Editing an antibody Fv against a Fusarium lectin-domain protein

The target was an H-type lectin domain-containing protein from Fusarium, possibly a single domain of it.

Target sequence: MEVNAKTYSQGHFEGTVWDTKHGSIGEVEAGKGVITRYADGRPTRFTFKTKFDRPPRLQITPLFIDPKSASKQFWIYHLAPSGDQAVDESGFYLKCYGETGLSIQSEYFATAIYTVGDD

Starting Fv, numbered sequentially along each chain: VH: QVQLQESGPGLVKPSETLSLTCTVSGFSISSYYLHWVRQAPGKGLEWLGVIDIRGDGFYNTPFTSRLTISVDTSKNQFSLKLSSVTAADTAVYYCARNDEGGLDHWGQGTLVTVSS VL: EIVLTQSPDFQSVTPKEKVTITCRASQSVGSRLHWYQQKPDQSPKLLIKHASTLESGIPSRFSGSGSGTDFTLTINSLEAEDAATYYCQQNFDFPKTFGQGTKLEIK

Here is the predicted structure of the unmutated complex.
Amino acid sequence: MEVNAKTYSQGHFEGTVWDTKHGSIGEVEAGKGVITRYADGRPTRFTFKTKFDRPPRLQITPLFIDPKSASKQFWIYHLAPSGDQAVDESGFYLKCYGETGLSIQSEYFATAIYTVGDD
Amino acid sequence: QVQLQESGPGLVKPSETLSLTCTVSGFSISSYYLHWVRQAPGKGLEWLGVIDIRGDGFYNTPFTSRLTISVDTSKNQFSLKLSSVTAADTAVYYCARNDEGGLDHWGQGTLVTVSS
Amino acid sequence: EIVLTQSPDFQSVTPKEKVTITCRASQSVGSRLHWYQQKPDQSPKLLIKHASTLESGIPSRFSGSGSGTDFTLTINSLEAEDAATYYCQQNFDFPKTFGQGTKLEIK
């Protein structure tokens, strides 16, 4: 399997997953954003630029921009605003708990593999 | 056997506080978002608010000053308190669970009448 | 706040006919739109989640479609038991909102 880039820019990547027998069998996107601990408890929405055919599998890596923020306790959850599914075909939600106003950079990698031939 | 059941007084006087409890069984209350929804007689559904799995309460805009939703995980219950009620607060009150989708399980509802 | 507008408000329908109910959102909700059925003196019942996913135990004559701002609930061969009020609900942002409802009656 190969990943063929469709779009590349600093901090963002979109591509297709390729199989020599089946051609394009999936899509990937890597990106980043800022998770904020809002006073009203709202989660942060991350929107994909890729139009996935279904909710992708998602990997999250929180990063600290400010060393002072790294010493603070926080929790990050995949939580939609009201308990709906946290990941959909157009994006996902992350909710930060901890001190109000904390901002945490997070990278993500989203992958969807679609149907690959019949058995 | 997911079940939710509302309980509380059916009659509340104007200006007092409406207090309801939702008792749940068949699931851990700390694993789901839990909602209150009401319906005035002959009217549509009105979302009141939700409590998330970490205890943050989120309330519909008209209710932000009057509504409190809380949870008691040891009793598998969550509660609604609505202060300073008027006749406009007469409704059937429902508790409901969200399981990564819509509200998939509802209580049977309890009518609360606000009357002097 | 996201306003959901359903159409029609009421519809009187003959059994076996196809019924279409629409829900329009004042801004995009992606696919986070759910449909409920409420029969007289009963709690609402989830029919369709995420615009088009049929909830377990719901008859296959019900289907949903749409994304973004325009959504449709379809009943492909109306049964007498489908006489009820139908609501759409968005779960994209706070506050959560319902449509005003569509009442279906049997002729």

Every structure and every effect on binding described here was predicted by computer rather than measured.

The first variant combined heavy-chain N98H with light-chain F94Y. N98 had hydrogen-bonded to the backbone of target S82 and rested on G83, while F94 lay against target R42 and P81. The pair was classed as affinity-enhancing in the prediction, and it became the incumbent, the design on which further edits were made. H98 kept the backbone bond and packed against target S82 and D84. Y94 kept the old ring's contacts, reached target P43 and added its own bond to the S82 backbone, although heavy-chain H35 lost one there. A snugger fit around this target loop may explain the gain, but neither edit was tested alone.

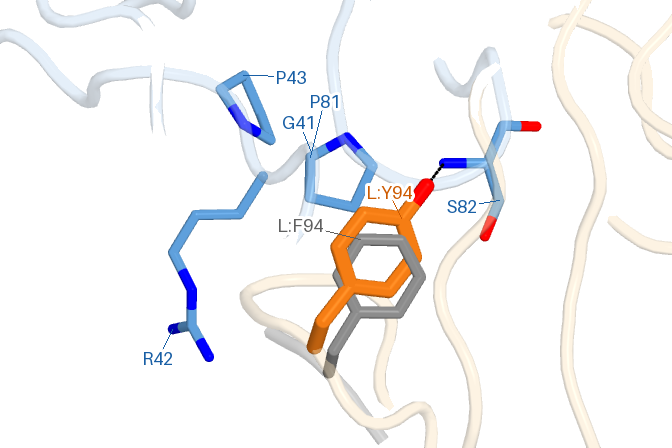
Light-chain F94Y, with the old side chain in gray, the new one in orange, and target residues including R42, P43, P81 and S82 in blue. These views use one predicted model apiece and draw its polar contacts as dashes; only those that persist from model to model count as bonds in the text.

Heavy-chain G101Y and light-chain Y94K replaced a glycine that grazed target D84 and the newly installed tyrosine. Against the target, they made for a far worse predicted binder. The variant could not be placed reliably on the target, so its contacts were unknown. Lysine may have been repelled by target R42, or the new tyrosine may have crowded CDR-H3.

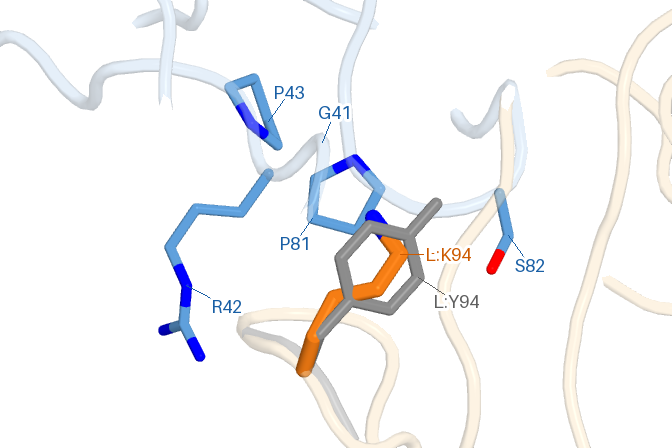
Light-chain Y94K, overlaid on the incumbent's pose beside target R42, P81 and S82.

Next came heavy-chain D52I and light-chain N91L. D52 had formed a salt bridge with target K95 and a hydrogen bond with Y97, and N91 had hydrogen-bonded to target S82, D84 and the backbone of P81. This variant was expected to bind much more weakly than the incumbent. No dependable structure emerged, but hydrocarbon side chains cannot make those bonds and probably left polar target groups without partners.

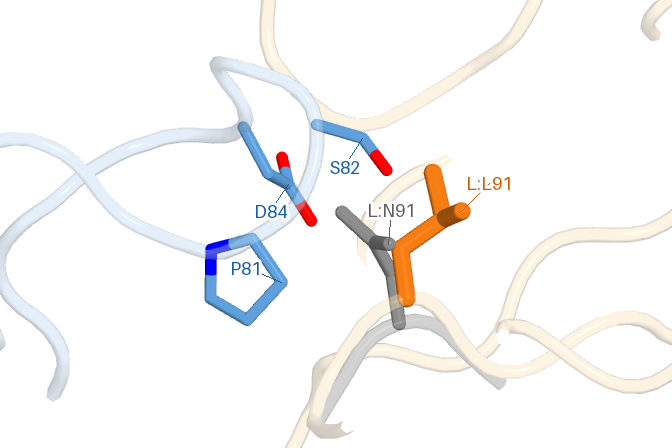
Light-chain N91L, overlaid on the incumbent's pose near target P81, S82 and D84.

Heavy-chain Y33N was paired with light-chain R32S. Y33 had covered target L79, S82 and G83. R32 had formed salt bridges with target D84 and D88 and bonded to the backbone of Q85 and A86. The modelled interface was far less stable afterward, and its geometry was uncertain. Both replacements were short, so the likely costs were the ring's packing and arginine's reach into an acidic loop.

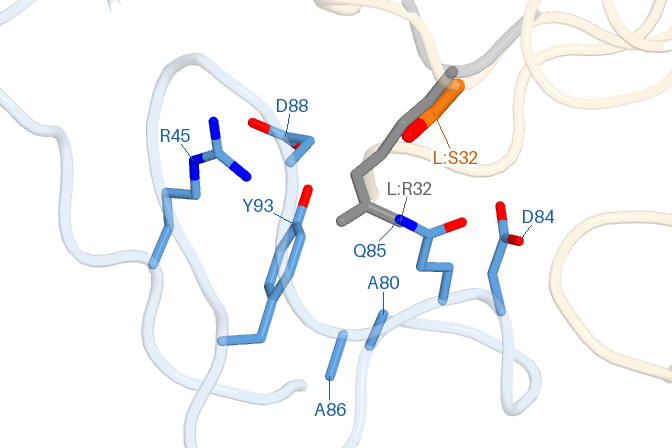
Light-chain R32S, overlaid on the incumbent's pose among target D84, Q85, A86 and D88.

Heavy-chain G57R and light-chain Y94D changed a glycine that skimmed target D40 and the tyrosine lying across target R42, P43 and P81. Together they were predicted to leave the Fv a poorer binder. R57 still only brushed target D40, while D94 hydrogen-bonded to target S82 but gave up the ring's packing. Target R42 also lost its contact with heavy-chain F58 and its salt bridge with light-chain D93. A few contacts appeared around target P81 to G83, apparently too little to make up for the loosening around R42.

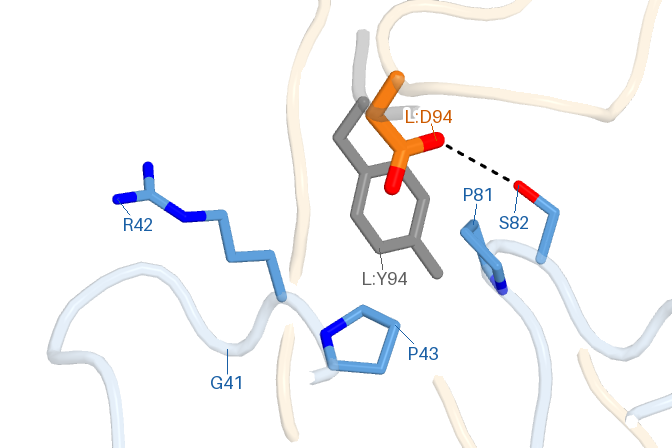
Light-chain Y94D with target R42, P43, P81 and S82.

Another variant carried heavy-chain R54L and light-chain N91F. R54 had lain against target Y77 and Y97, hydrogen-bonding to the former, and N91 had bonded to target P81, S82 and D84. The computed verdict was strongly affinity-reducing, with no trustworthy pose. Phenylalanine could not replace the asparagine's hydrogen bonds, which offered one explanation, though this pair alone could not show what the leucine contributed.

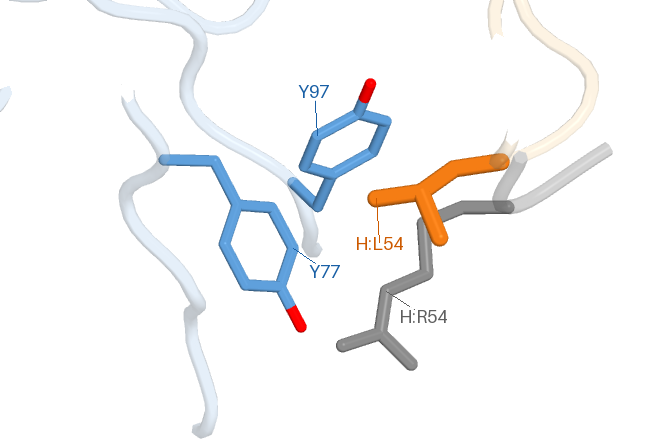
Heavy-chain R54L beside target Y77 and Y97.

F58K and D99H both fell in the heavy chain. F58 had rested against target D40 and R42, while D99 made only glancing contact with target S82 to D84. The edits made for a much worse binder in the prediction. Without a reliable structure the cause was unclear, but trading a ring for a positive charge beside target R42 was a plausible liability.

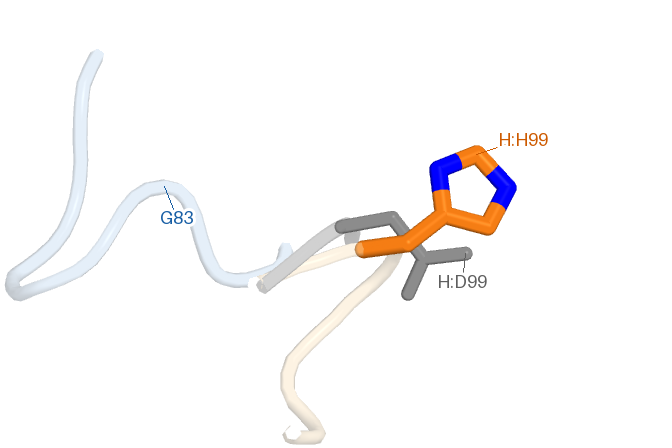
Heavy-chain D99H, overlaid on the incumbent's pose near target G83.

Heavy-chain D56Q and H98Q introduced two glutamines. D56 had paired with target R37 and K95, and H98 had sat against target S82 and D84. Binding was predicted to be far weaker than the incumbent's, and no clear arrangement emerged. A neutral amide cannot form salt bridges, and flexible glutamine may also have filled the histidine's space poorly.

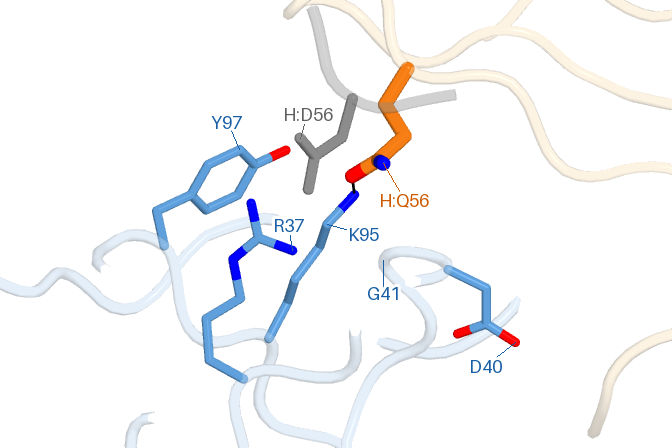
Heavy-chain D56Q with target R37, K95 and Y97.

Light-chain N91Y and F92L altered neighbors in CDR-L3. N91 had held target S82 and D84, while F92 leaned on target R45 and bonded through its backbone to target Y93. The resulting interface was computed to be much less stable, and its contacts could not be assigned. Tyrosine may have been too bulky for the asparagine's niche, and leucine offered no flat face for the target's arginine.

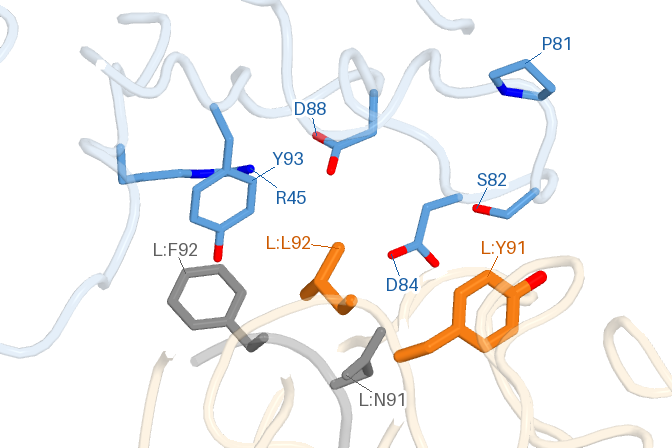
Light-chain N91Y and F92L with target R45, S82, D84 and Y93.

In CDR-H3, heavy-chain H98K came with E100N. H98 had bonded to the backbone of target S82, and E100 had lain along target Q85, joined backbone to backbone. The edits were predicted to leave a far poorer binder, with no settled pose. Asparagine could in principle keep a backbone bond, so lost side-chain packing or a changed loop shape seemed likelier causes.

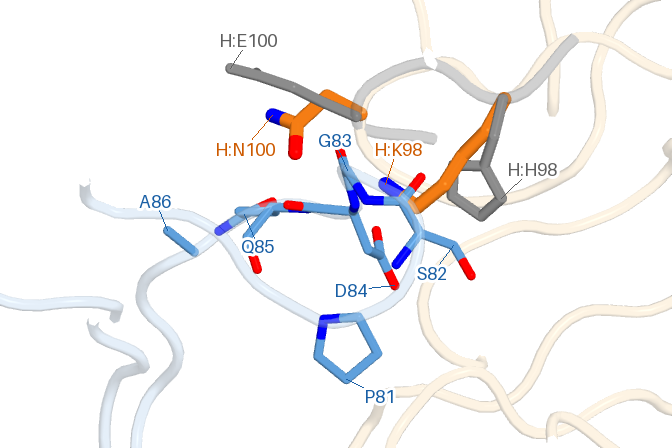
Heavy-chain H98K and E100N, overlaid on the incumbent's pose along target P81 to A86.

Heavy-chain F58L and light-chain F92H replaced the phenylalanines that met target R42 and R45, respectively. The prediction classed this variant as sharply affinity-reducing and could not position it with confidence. Arginine often packs well against a broad aromatic face, and leucine and the smaller, more polar histidine may have been poor substitutes.

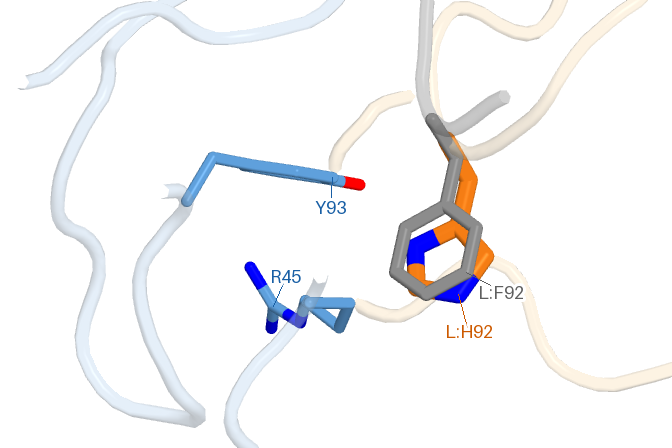
Light-chain F92H beside target R45 and Y93.

Heavy-chain D52W and light-chain R32W put tryptophan in place of the partner of target K95 and the partner of target D84 and D88. They made for a far worse modelled binder. No credible complex was available to inspect, but the edits removed complementary charges from both chains and added bulk that may not have fitted.

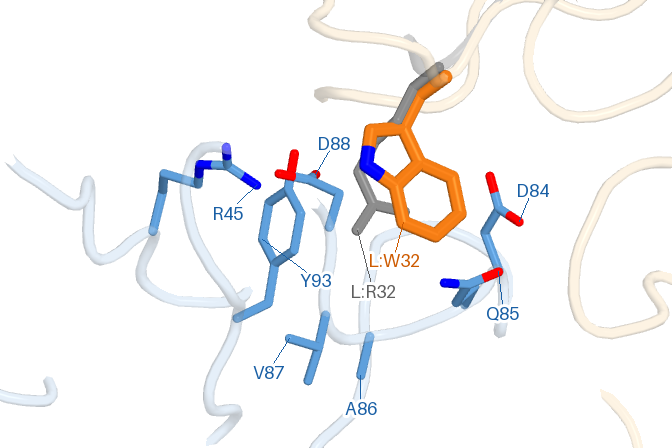
Light-chain R32W, overlaid on the incumbent's pose near target R45, D84, D88 and Y93.

Heavy-chain E100K was tried with light-chain D93E. E100 had contacted target Q85, and D93 had formed a salt bridge with target R42. The variant was expected to show much weaker binding than the incumbent, and its placement was unresolved. The old contacts did not readily explain so large a drop, since one edit kept its charge and the other removed no salt bridge to the target.

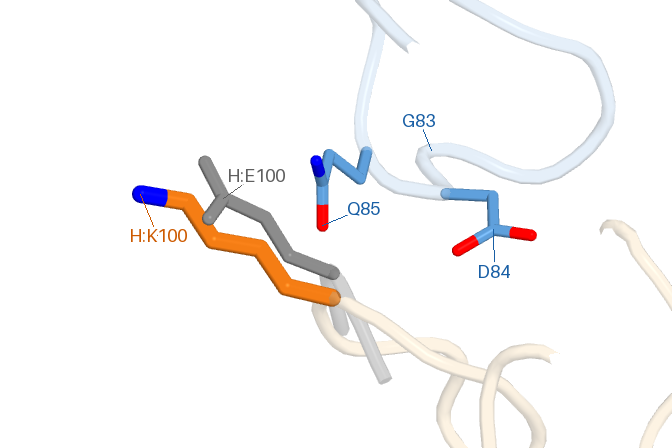
Heavy-chain E100K, overlaid on the incumbent's pose beside target G83, D84 and Q85.

Light-chain N91Y and F92Y placed tyrosines where N91 had bonded to target S82 and D84 and F92 had met target R45. The predicted interface was far less stable, with no well-defined pose. Keeping a ring at position 92 did not rescue N91Y. Every replacement of N91 had fared badly, which suggested a need for its small polar side chain, although each had come with a second edit.

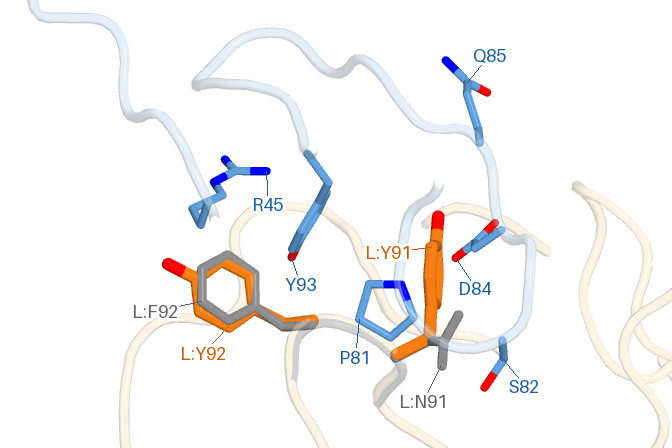
Light-chain N91Y and F92Y, overlaid on the incumbent's pose with target R45, S82, D84 and Y93.

Light-chain R32T and Y94E changed the arginine bridging target D84 and D88 and the tyrosine covering target R42, P43 and P81. They were predicted to leave the Fv a much poorer binder, and the new contacts could not be read. Threonine presumably could not stand in for a long cation, nor glutamate for a ring against prolines.

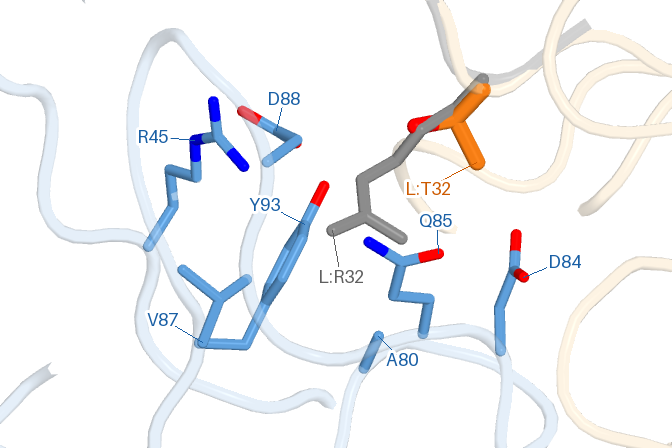
Light-chain R32T, overlaid on the incumbent's pose near target D84, Q85, D88 and Y93.

Heavy-chain D99Y and E100N removed adjacent acids, one at the fringe of target S82 to D84 and the other against target Q85. The computed effect was strongly affinity-reducing, and no reliable pose was found. Their modest contacts explained little, so these residues may have mattered for the shape or charge of CDR-H3.

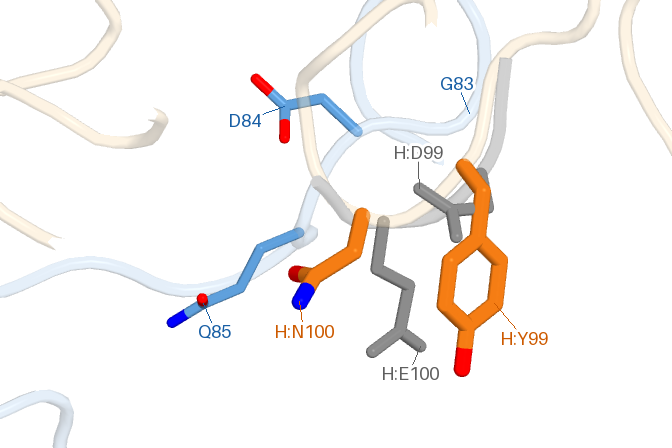
Heavy-chain D99Y and E100N, overlaid on the incumbent's pose by target G83, D84 and Q85.

Heavy-chain Y33F and R54L edited the ring over target L79, S82 and G83 and the arginine against target Y77 and Y97. This variant was expected to bind more strongly than the incumbent, and it took its place. F33 kept the tyrosine's contacts, while L54 packed against target Y77, L79 and K95. Heavy-chain I53 also reached target L79, and heavy-chain H35 regained its bond to the target S82 backbone. Heavy-chain D52 let go of target Y97, and heavy-chain D56 lost its salt bridge to target R37. A fuller hydrophobic patch around L79 plausibly outweighed those losses, though the credit could not be divided between the edits. Because R54L was accommodated here, light-chain N91F became the likelier culprit in their earlier pairing.

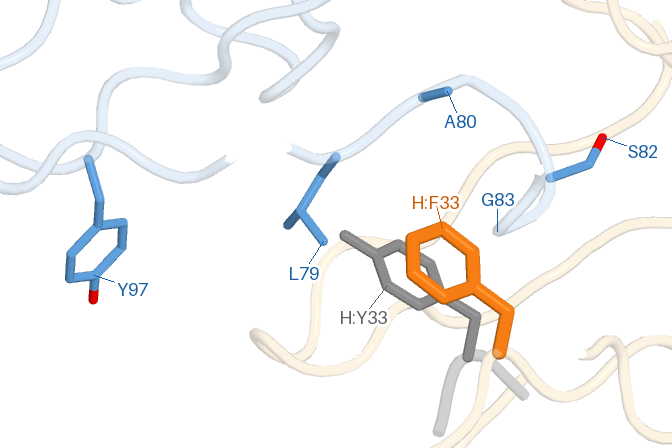
Heavy-chain Y33F with target L79, S82 and G83.

That variant was the best overall, carrying heavy-chain Y33F, R54L and N98H and light-chain F94Y. It was predicted to bind far better than the starting Fv, with moderate confidence in the modelled interface.

Final sequence: VH: QVQLQESGPGLVKPSETLSLTCTVSGFSISSYFLHWVRQAPGKGLEWLGVIDILGDGFYNTPFTSRLTISVDTSKNQFSLKLSSVTAADTAVYYCARHDEGGLDHWGQGTLVTVSS VL: EIVLTQSPDFQSVTPKEKVTITCRASQSVGSRLHWYQQKPDQSPKLLIKHASTLESGIPSRFSGSGSGTDFTLTINSLEAEDAATYYCQQNFDYPKTFGQGTKLEIK

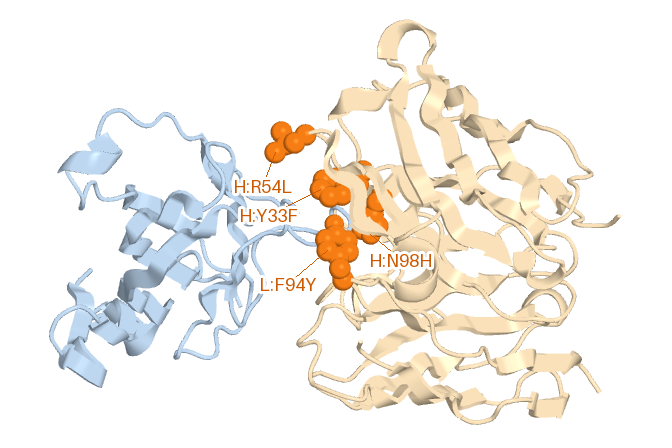
The whole final complex, with the target in pale blue, the binder in pale orange and the side chains changed from the start as orange spheres.

For this target, the predictions favored a binder that surrounded the loop from P81 to E89 with well-matched polar groups. Light-chain R32 supplied a long cation for target D84 and D88, light-chain N91 a small amide for target S82 and D84, and light-chain H34 and H50 further hydrogen bonds to D84. Heavy-chain H35 and H98 and light-chain Y94 all bonded to the backbone of target S82.

Around that center, they favored hydrophobic side chains at heavy-chain 33, 53 and 54 against target L79, and acids at heavy-chain 52 and 56 for target K95. Aromatic rings suited heavy-chain 58 and light-chain 92 and 94, facing target R42, R45 and P81, respectively. Because edits always came in pairs, these position-by-position preferences remained inferences. The changes to avoid, as the predictions had it, were larger or greasier residues at light-chain 91, a charge at light-chain 94, loss of light-chain R32 or the acids facing target K95, and replacement of heavy-chain 99 to 101, even where those residues hardly touched the target.